Mutations in a nanobody designed against an HTH arsR-type domain-containing protein

A phenylalanine in a loop near the C-terminus was the most distinctive residue of the site on the target, an HTH arsR-type domain-containing protein. The site also took in helices, strands and other loops. All structures and binding effects described here were computed, and none was measured in the laboratory.

Target sequence: MINQVDFFKCLSDQTRLNILKLVLNKQNICVCELTEQLELSQPKISRHLALLRTHGVLLDERKGQWVYYSLNPDLPVWALDILKVIENDESETRIKQQDQLFITTTCCD

Starting nanobody (VHH): EVQLVESGGGLVQTGDSLRLSCAASGSKIRYADMAWFRQAPGKQRELVARVNILDTTEYADFAKVRFTISRDTAKQTVYLQMSSLRPEDTAVYYCAVSLLGYDYWGQGTQVTVSS

Residues were numbered sequentially along each chain, without an antibody numbering scheme. At the outset, binder Asp33, Ala35, Phe37, Ala96 and Ser98 surrounded target Phe102, and binder Leu54 lay against target Leu24, Leu80, Leu83 and Lys84. Binder Asn52 and Thr56 hydrogen-bonded to target Glu87. A script chose the mutations, all in the binder, and each variant was compared with the template, the best design up to that point.

1. With Y31M and D33F, both in CDR1, the complex was likely no different from that of the template, which was retained. Met31 kept the tyrosine's contact with target Pro73 and added a backbone hydrogen bond to Gln27. Phe33 extended the aspartate's contacts to target Asn25 and Lys26, but these additions brought no evident benefit.

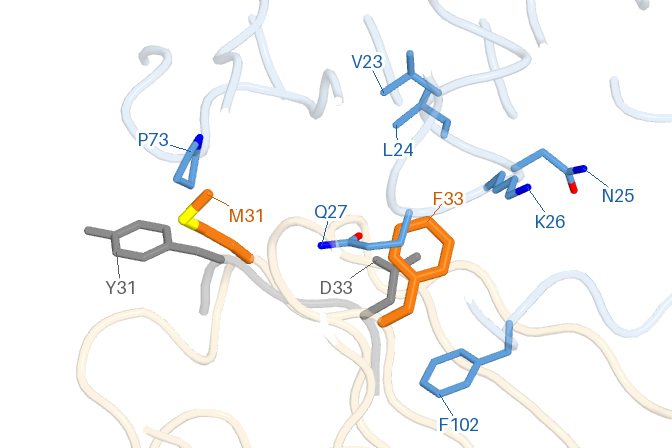
D33F and Y31M near target Asn25, Lys26, Gln27 and Pro73, with old side chains gray, new ones orange and target residues blue. The close-ups each come from a single predicted structure, whose polar contacts are dashed; the discussion ignores those that don't recur across predictions.

2. For N52Y in CDR2 and L99M in CDR3, predicted binding worsened. The variant could not be placed reliably on the target. Asn52 had hydrogen-bonded to target Glu87, whereas Leu99 only grazed target Asn28, so a bulky ring at 52 was the more plausible cause.

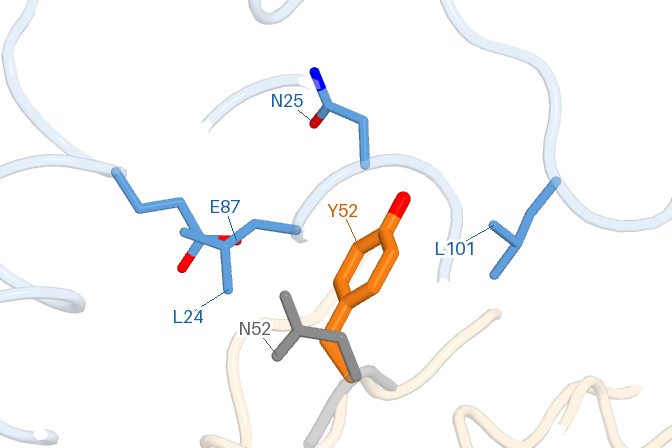
N52Y, laid onto the earlier pose, near target Leu24, Asn25 and Glu87.

3. I53F in CDR2 with G101A in CDR3 was a probable impairment, and the binding mode became uncertain. Ile53 had rested on target Pro73, and the Gly101 backbone had bonded to target Asn28. Either larger side chain may have crowded its surroundings.

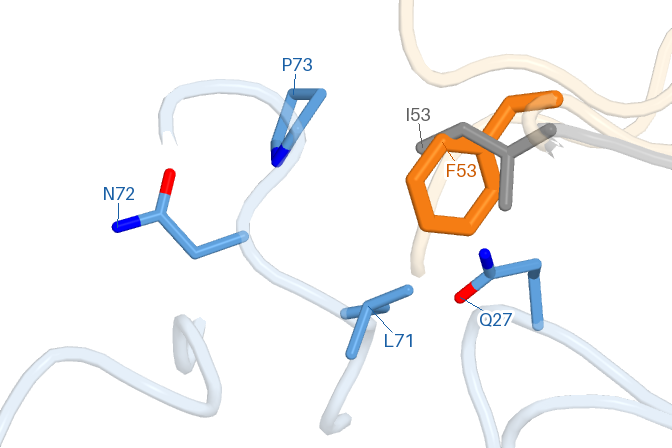
I53F, laid onto the earlier pose, near target Leu71 and Pro73.

4. The binder bearing D33F, L100F and D103N likely formed a tighter complex, and it became the template. Phe33 covered target Leu24 through Gln27. In CDR3, Phe100 gave up the leucine's backbone bond to target Asn28 but spread from Glu61 onto Asp60 and Ser70, as suits a flat ring on strands. Asn103 bonded to the backbone of target Thr104, where the aspartate had made only marginal contacts nearby. Binder Lys28 also gained a salt bridge to target Glu61. No single mutation could be credited.

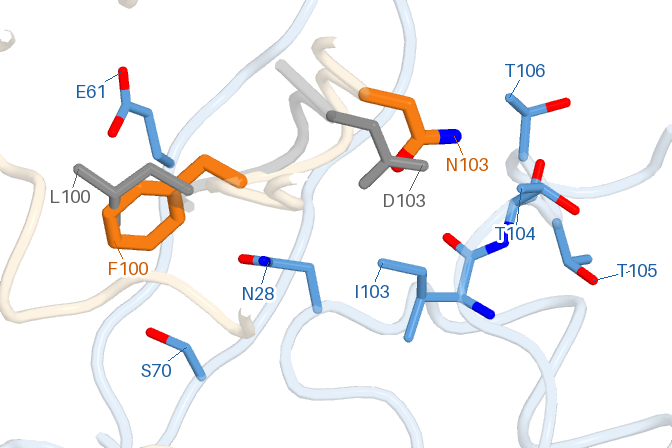
L100F and D103N near target Glu61, Ser70 and Thr104.

5. With Y31V, Y59I and F100Q, predicted binding worsened greatly. The pose shifted, Val31 lost the tyrosine's contacts with target Gln27 and Pro73, and Gln100 only brushed target Glu61, whose salt bridge to binder Lys28 disappeared. Position 59 in CDR2 had contributed little contact, which pointed to the two lost rings at 31 and 100.

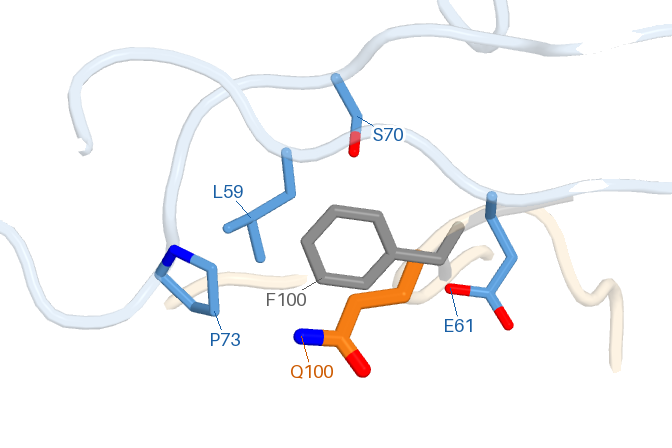
F100Q near target Leu59, Glu61 and Ser70, with the old binder laid onto the new pose.

6. R50I in CDR2 with L99N was a probable severe impairment, leaving no dependable pose. Arg50 had hydrogen-bonded to target Asn25 and to the backbones of Asn25 and Gln100, which an isoleucine side chain cannot do. Leu99 had hardly met the target.

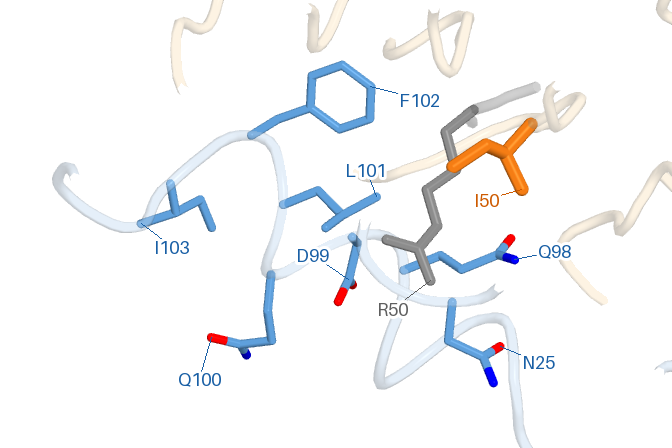
R50I near target Asn25, Gln100 and Leu101.

7. The complex with Y31V, R50Y and G101F was likely far looser, and its geometry was unresolved. The mutations removed the tyrosine on target Pro73, the arginine bonded to target Asn25, and the glycine whose backbone bonded to target Lys63. Such a close backbone approach may have left little room for a ring.

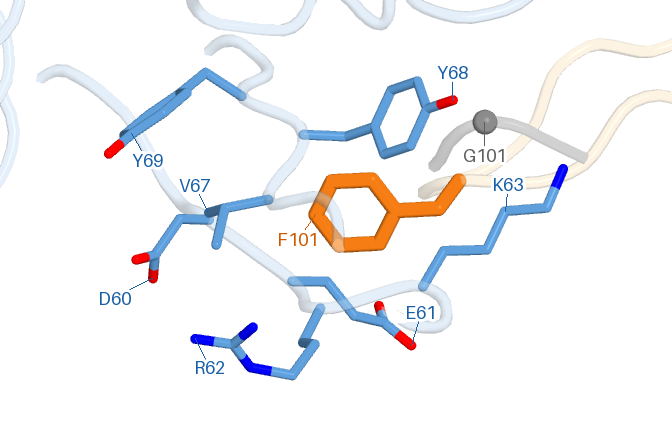
G101F, laid onto the earlier pose, near target Glu61, Lys63 and Tyr68.

8. For N52R and F100W, predicted binding fell steeply, with no reliable placement. Asn52 had linked the backbone of target Leu24 with Glu87, and Phe100 had lain on target Asp60, Glu61 and Ser70. Arginine could in principle pair with the glutamate, but either replacement may have been too large.

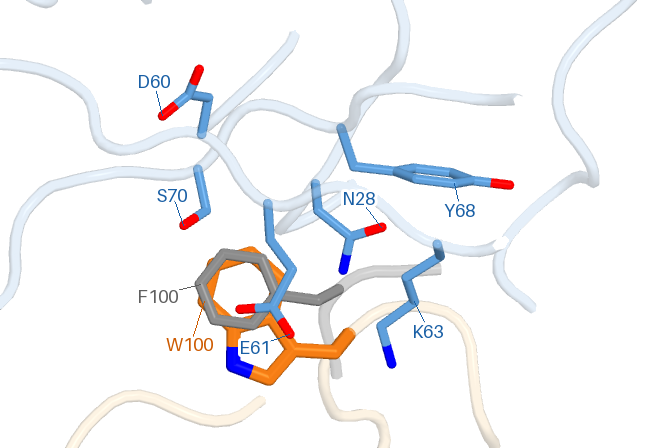
F100W near target Asp60, Glu61 and Ser70.

9. E58N in CDR2 with L99V was a probable improvement, and both were carried forward. Each position remained peripheral, 58 near target Asn25 and 99 near target Asn28. Elsewhere, binder Tyr31 gained a backbone bond to target Ser70, and binder Trp105 reached target Phe102, while contacts with target Ile103 were lost. Any benefit therefore seemed indirect.

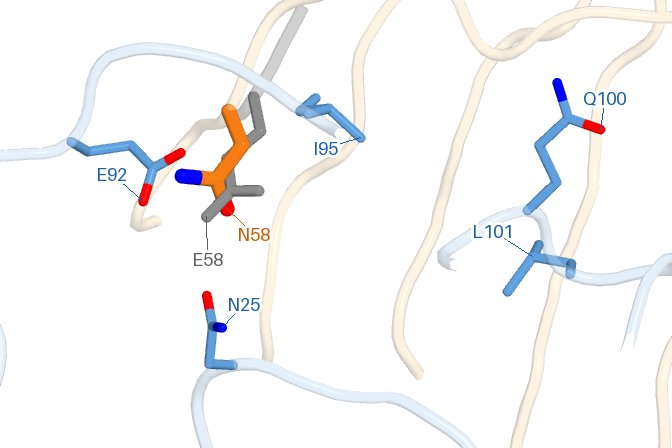
E58N near target Asn25, Gln100 and Leu101.

10. The binder bearing F33N and Y102R likely formed a much looser complex. Asn33 barely reached the target loop that the phenylalanine had covered. In CDR3, Arg102 still lay against target Lys63, as the tyrosine had, but brought two positive charges together. Binder Gly101 also lost its bond to target Asn28. Lost packing and repulsion could both have contributed.

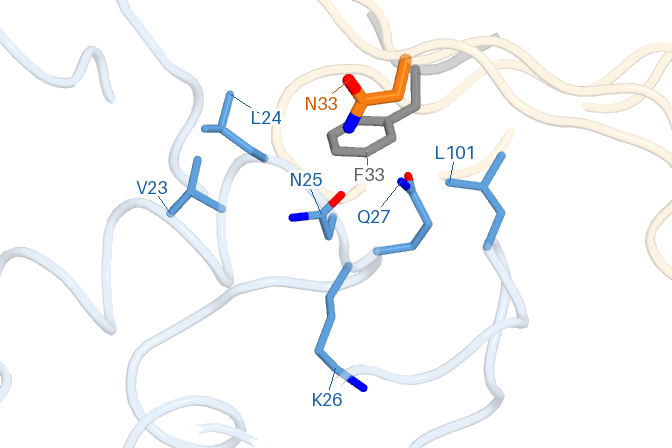
F33N near target Leu24, Asn25, Lys26 and Gln27.

11. With I53V and Y59F, predicted binding held, and the template was unchanged. The shorter Val53 kept target Leu71 but let go of Pro73, suggesting that this contact was dispensable. Neither ring at 59 engaged the target steadily.

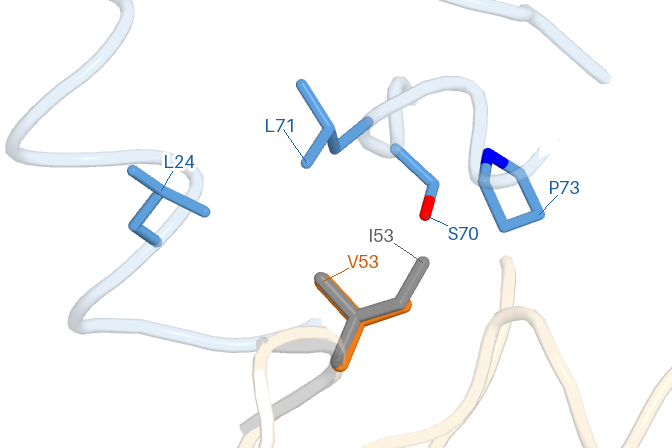
I53V near target Leu71 and Pro73.

12. F33E with S98N in CDR3 was a probable major impairment, and no trustworthy pose emerged. A charged side chain replaced the ring on target Leu24 through Gln27. Ser98 had touched target Gln27 and bonded to Asn28, and the longer asparagine may not have fitted there.

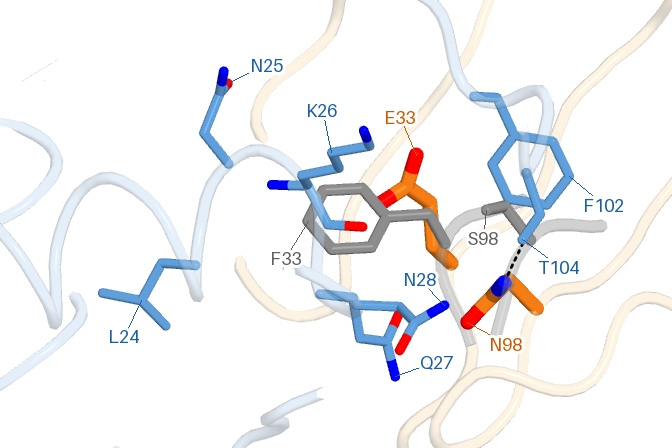
F33E and S98N near target Lys26, Gln27, Asn28 and Phe102.

13. The complex with F33P, Y59E and Y102N was likely far looser, and its arrangement remained uncertain. The rings against target Leu24 through Gln27 and against Lys63 were both removed, whereas Tyr59 had made no lasting contact. Proline may also have distorted the binder's backbone.

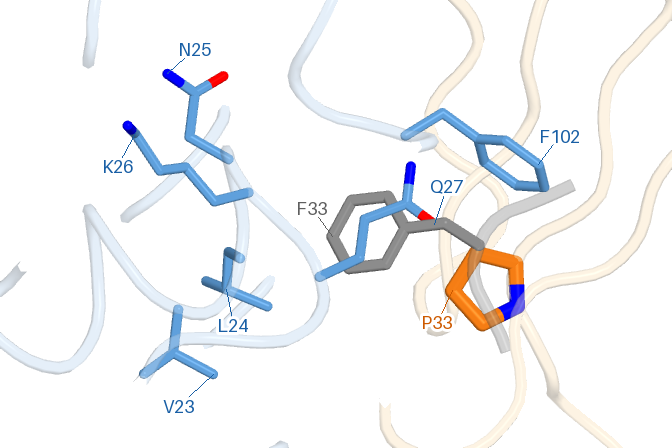
F33P near target Leu24, Asn25, Lys26 and Gln27.

14. For R50Q and V99G, predicted binding worsened sharply. Gln50 kept the bond to the backbone of target Asn25 but lost the arginine's other bonds to Asn25 and Gln27. Gly99 gained a backbone bond to target Asn28, which valine had only grazed, yet binder Lys28 lost target Glu61. A shorter donor at 50, a more flexible CDR3, or both may have been responsible.

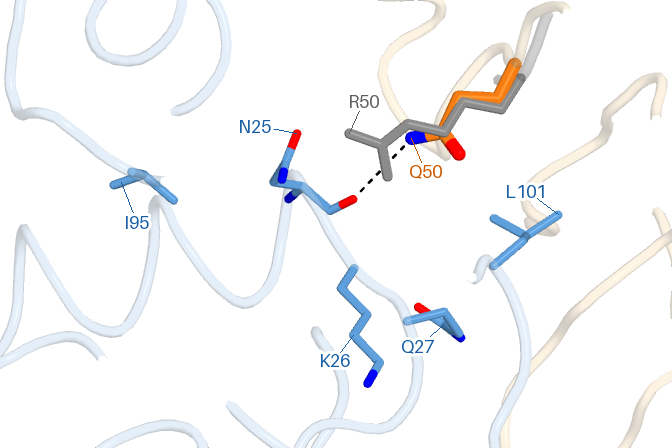
R50Q near target Asn25, Gln27 and Leu101.

15. Y31M with N58R was a probable improvement and supplied the next template. Met31 reproduced the tyrosine's packing on target Leu59 and Pro73 and its backbone bond to Ser70. Arg58 reached target Gln97, whereas asparagine had only skimmed target Asn25. That longer reach was a plausible source of the gain, although it was not tested alone.

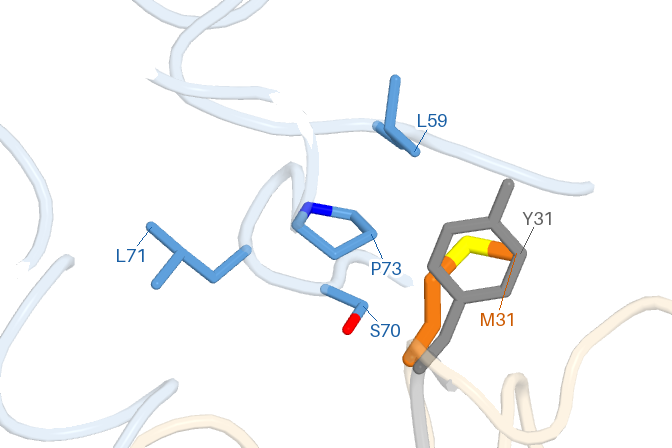
Y31M near target Leu59, Ser70 and Pro73.

16. The binder bearing R50Y, I53M and F100L likely formed a much looser complex. In a shifted pose, Tyr50 bonded to target Asn25 and Asp99 but lost the arginine's hold on the Asn25 backbone and Leu101, while Met53 added target Pro73 to Leu71. Phe100 had spanned target Leu59 through Glu61 and Tyr68 through Ser70; leucine packed only against Glu61. Its new backbone bonds to target Asn28 and Lys63 apparently did not offset these losses or that of the salt bridge from binder Lys28.

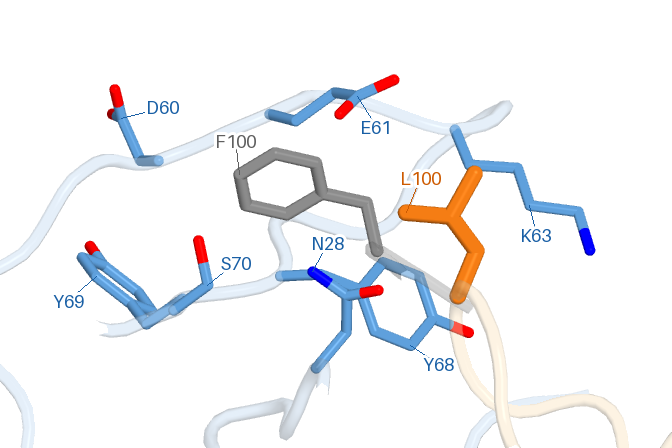
F100L near target Asp60, Glu61, Tyr68 and Ser70.

17. With R30I in CDR1 and R50L, predicted binding worsened. Ile30 still touched target Pro73 but could not form the salt bridge to Asp74. Leu50 lost the arginine's contacts with target Asn25 and Leu101. Both positions had made polar interactions that hydrocarbon side chains cannot supply.

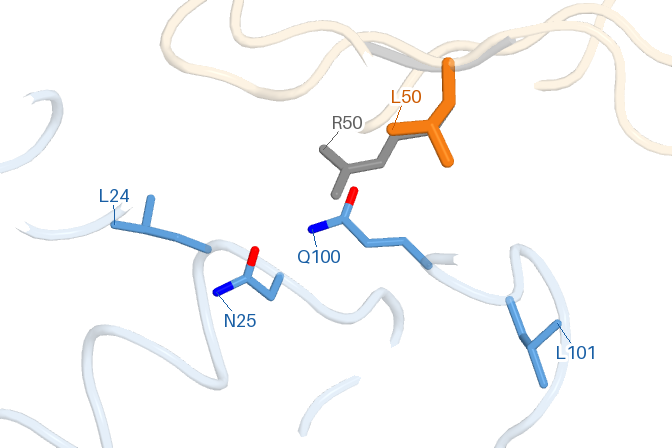
R50L near target Asn25 and Leu101.

18. F33D with Y102F was a probable severe impairment. Asp33 retained only target Gln27 from the stretch the ring had covered, and binder Met31 lost its bond to target Ser70. Because the binder's new Phe102 still lay against target Lys63, position 33 was the likelier cause.

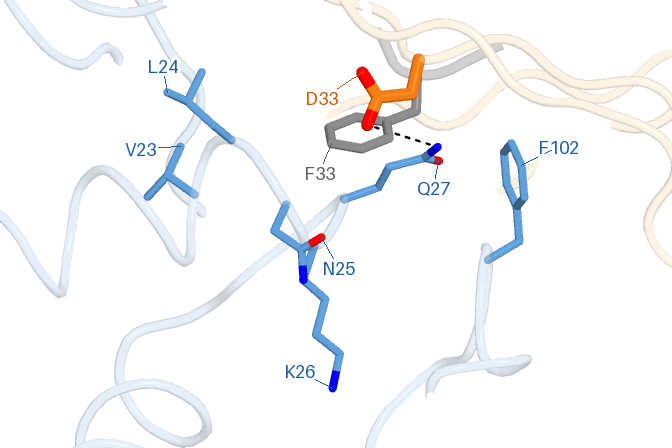
F33D near target Leu24, Asn25, Lys26 and Gln27.

19. The complex with R30K, T56P and F100P was likely far looser. The binder moved, and Lys30 lost target Pro73 and Asp74 despite keeping a positive charge. Pro56 in CDR2 touched target Glu87 but lacked threonine's hydrogen bond, and Pro100 traded broad strand coverage for target Gln27 and Ser70. A new salt bridge between binder Arg50 and target Glu87 apparently did not compensate.

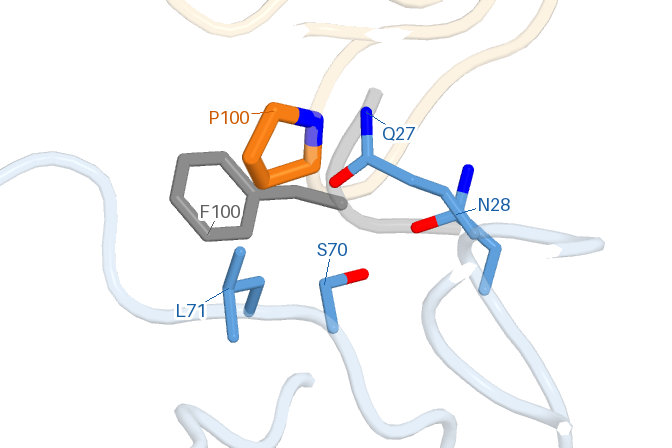
F100P near target Gln27 and Ser70, with the old binder laid onto the new pose.

Variant 15 was the best design overall. It differed from the start by Y31M, D33F, E58R, L99V, L100F and D103N, and was predicted to bind far better, with a confidently modelled interface.

Final nanobody: EVQLVESGGGLVQTGDSLRLSCAASGSKIRMAFMAWFRQAPGKQRELVARVNILDTTRYADFAKVRFTISRDTAKQTVYLQMSSLRPEDTAVYYCAVSVFGYNYWGQGTQVTVSS

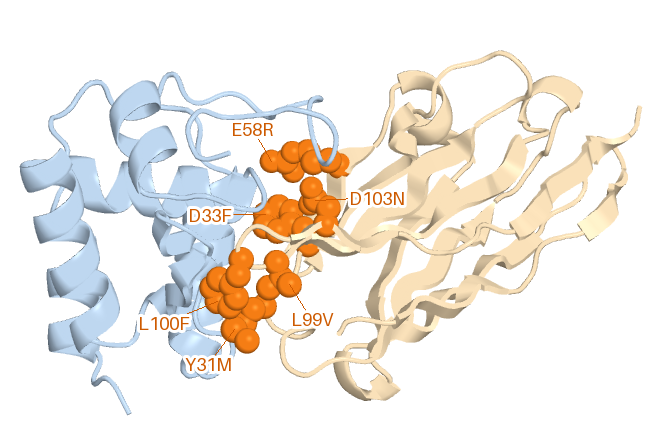
The final complex, with the target pale blue, the binder pale orange and side chains that differ from the start as orange spheres.

The predictions favored phenylalanine at binder positions 33 and 100, one covering target Leu24 through Gln27 and the other lying across the strands around Glu61 and Ser70. They favored arginine at binder 50 to reach the backbone of target Asn25, and small polar side chains at 52 and 56 for target Glu87. Binder Lys28 and Arg30 complemented target Glu61 and Asp74. Nonpolar contacts completed the interface: binder Leu54 against the target helices, methionine or tyrosine at 31 on target Pro73, and binder Ala35, Phe37, Ala96 and Trp105 around target Phe102. Arginine at 58 and valine at 99 accompanied gains, and conservative changes at 53 and 59 were tolerated.

Because mutations were always tested in combination, the features to avoid were inferred from recurring patterns. The predictions disfavored replacing binder Arg50 or either of the phenylalanines at 33 and 100, enlarging Asn52 or Gly101, and placing valine at 31. A single variant also argued against a positive charge facing target Lys63.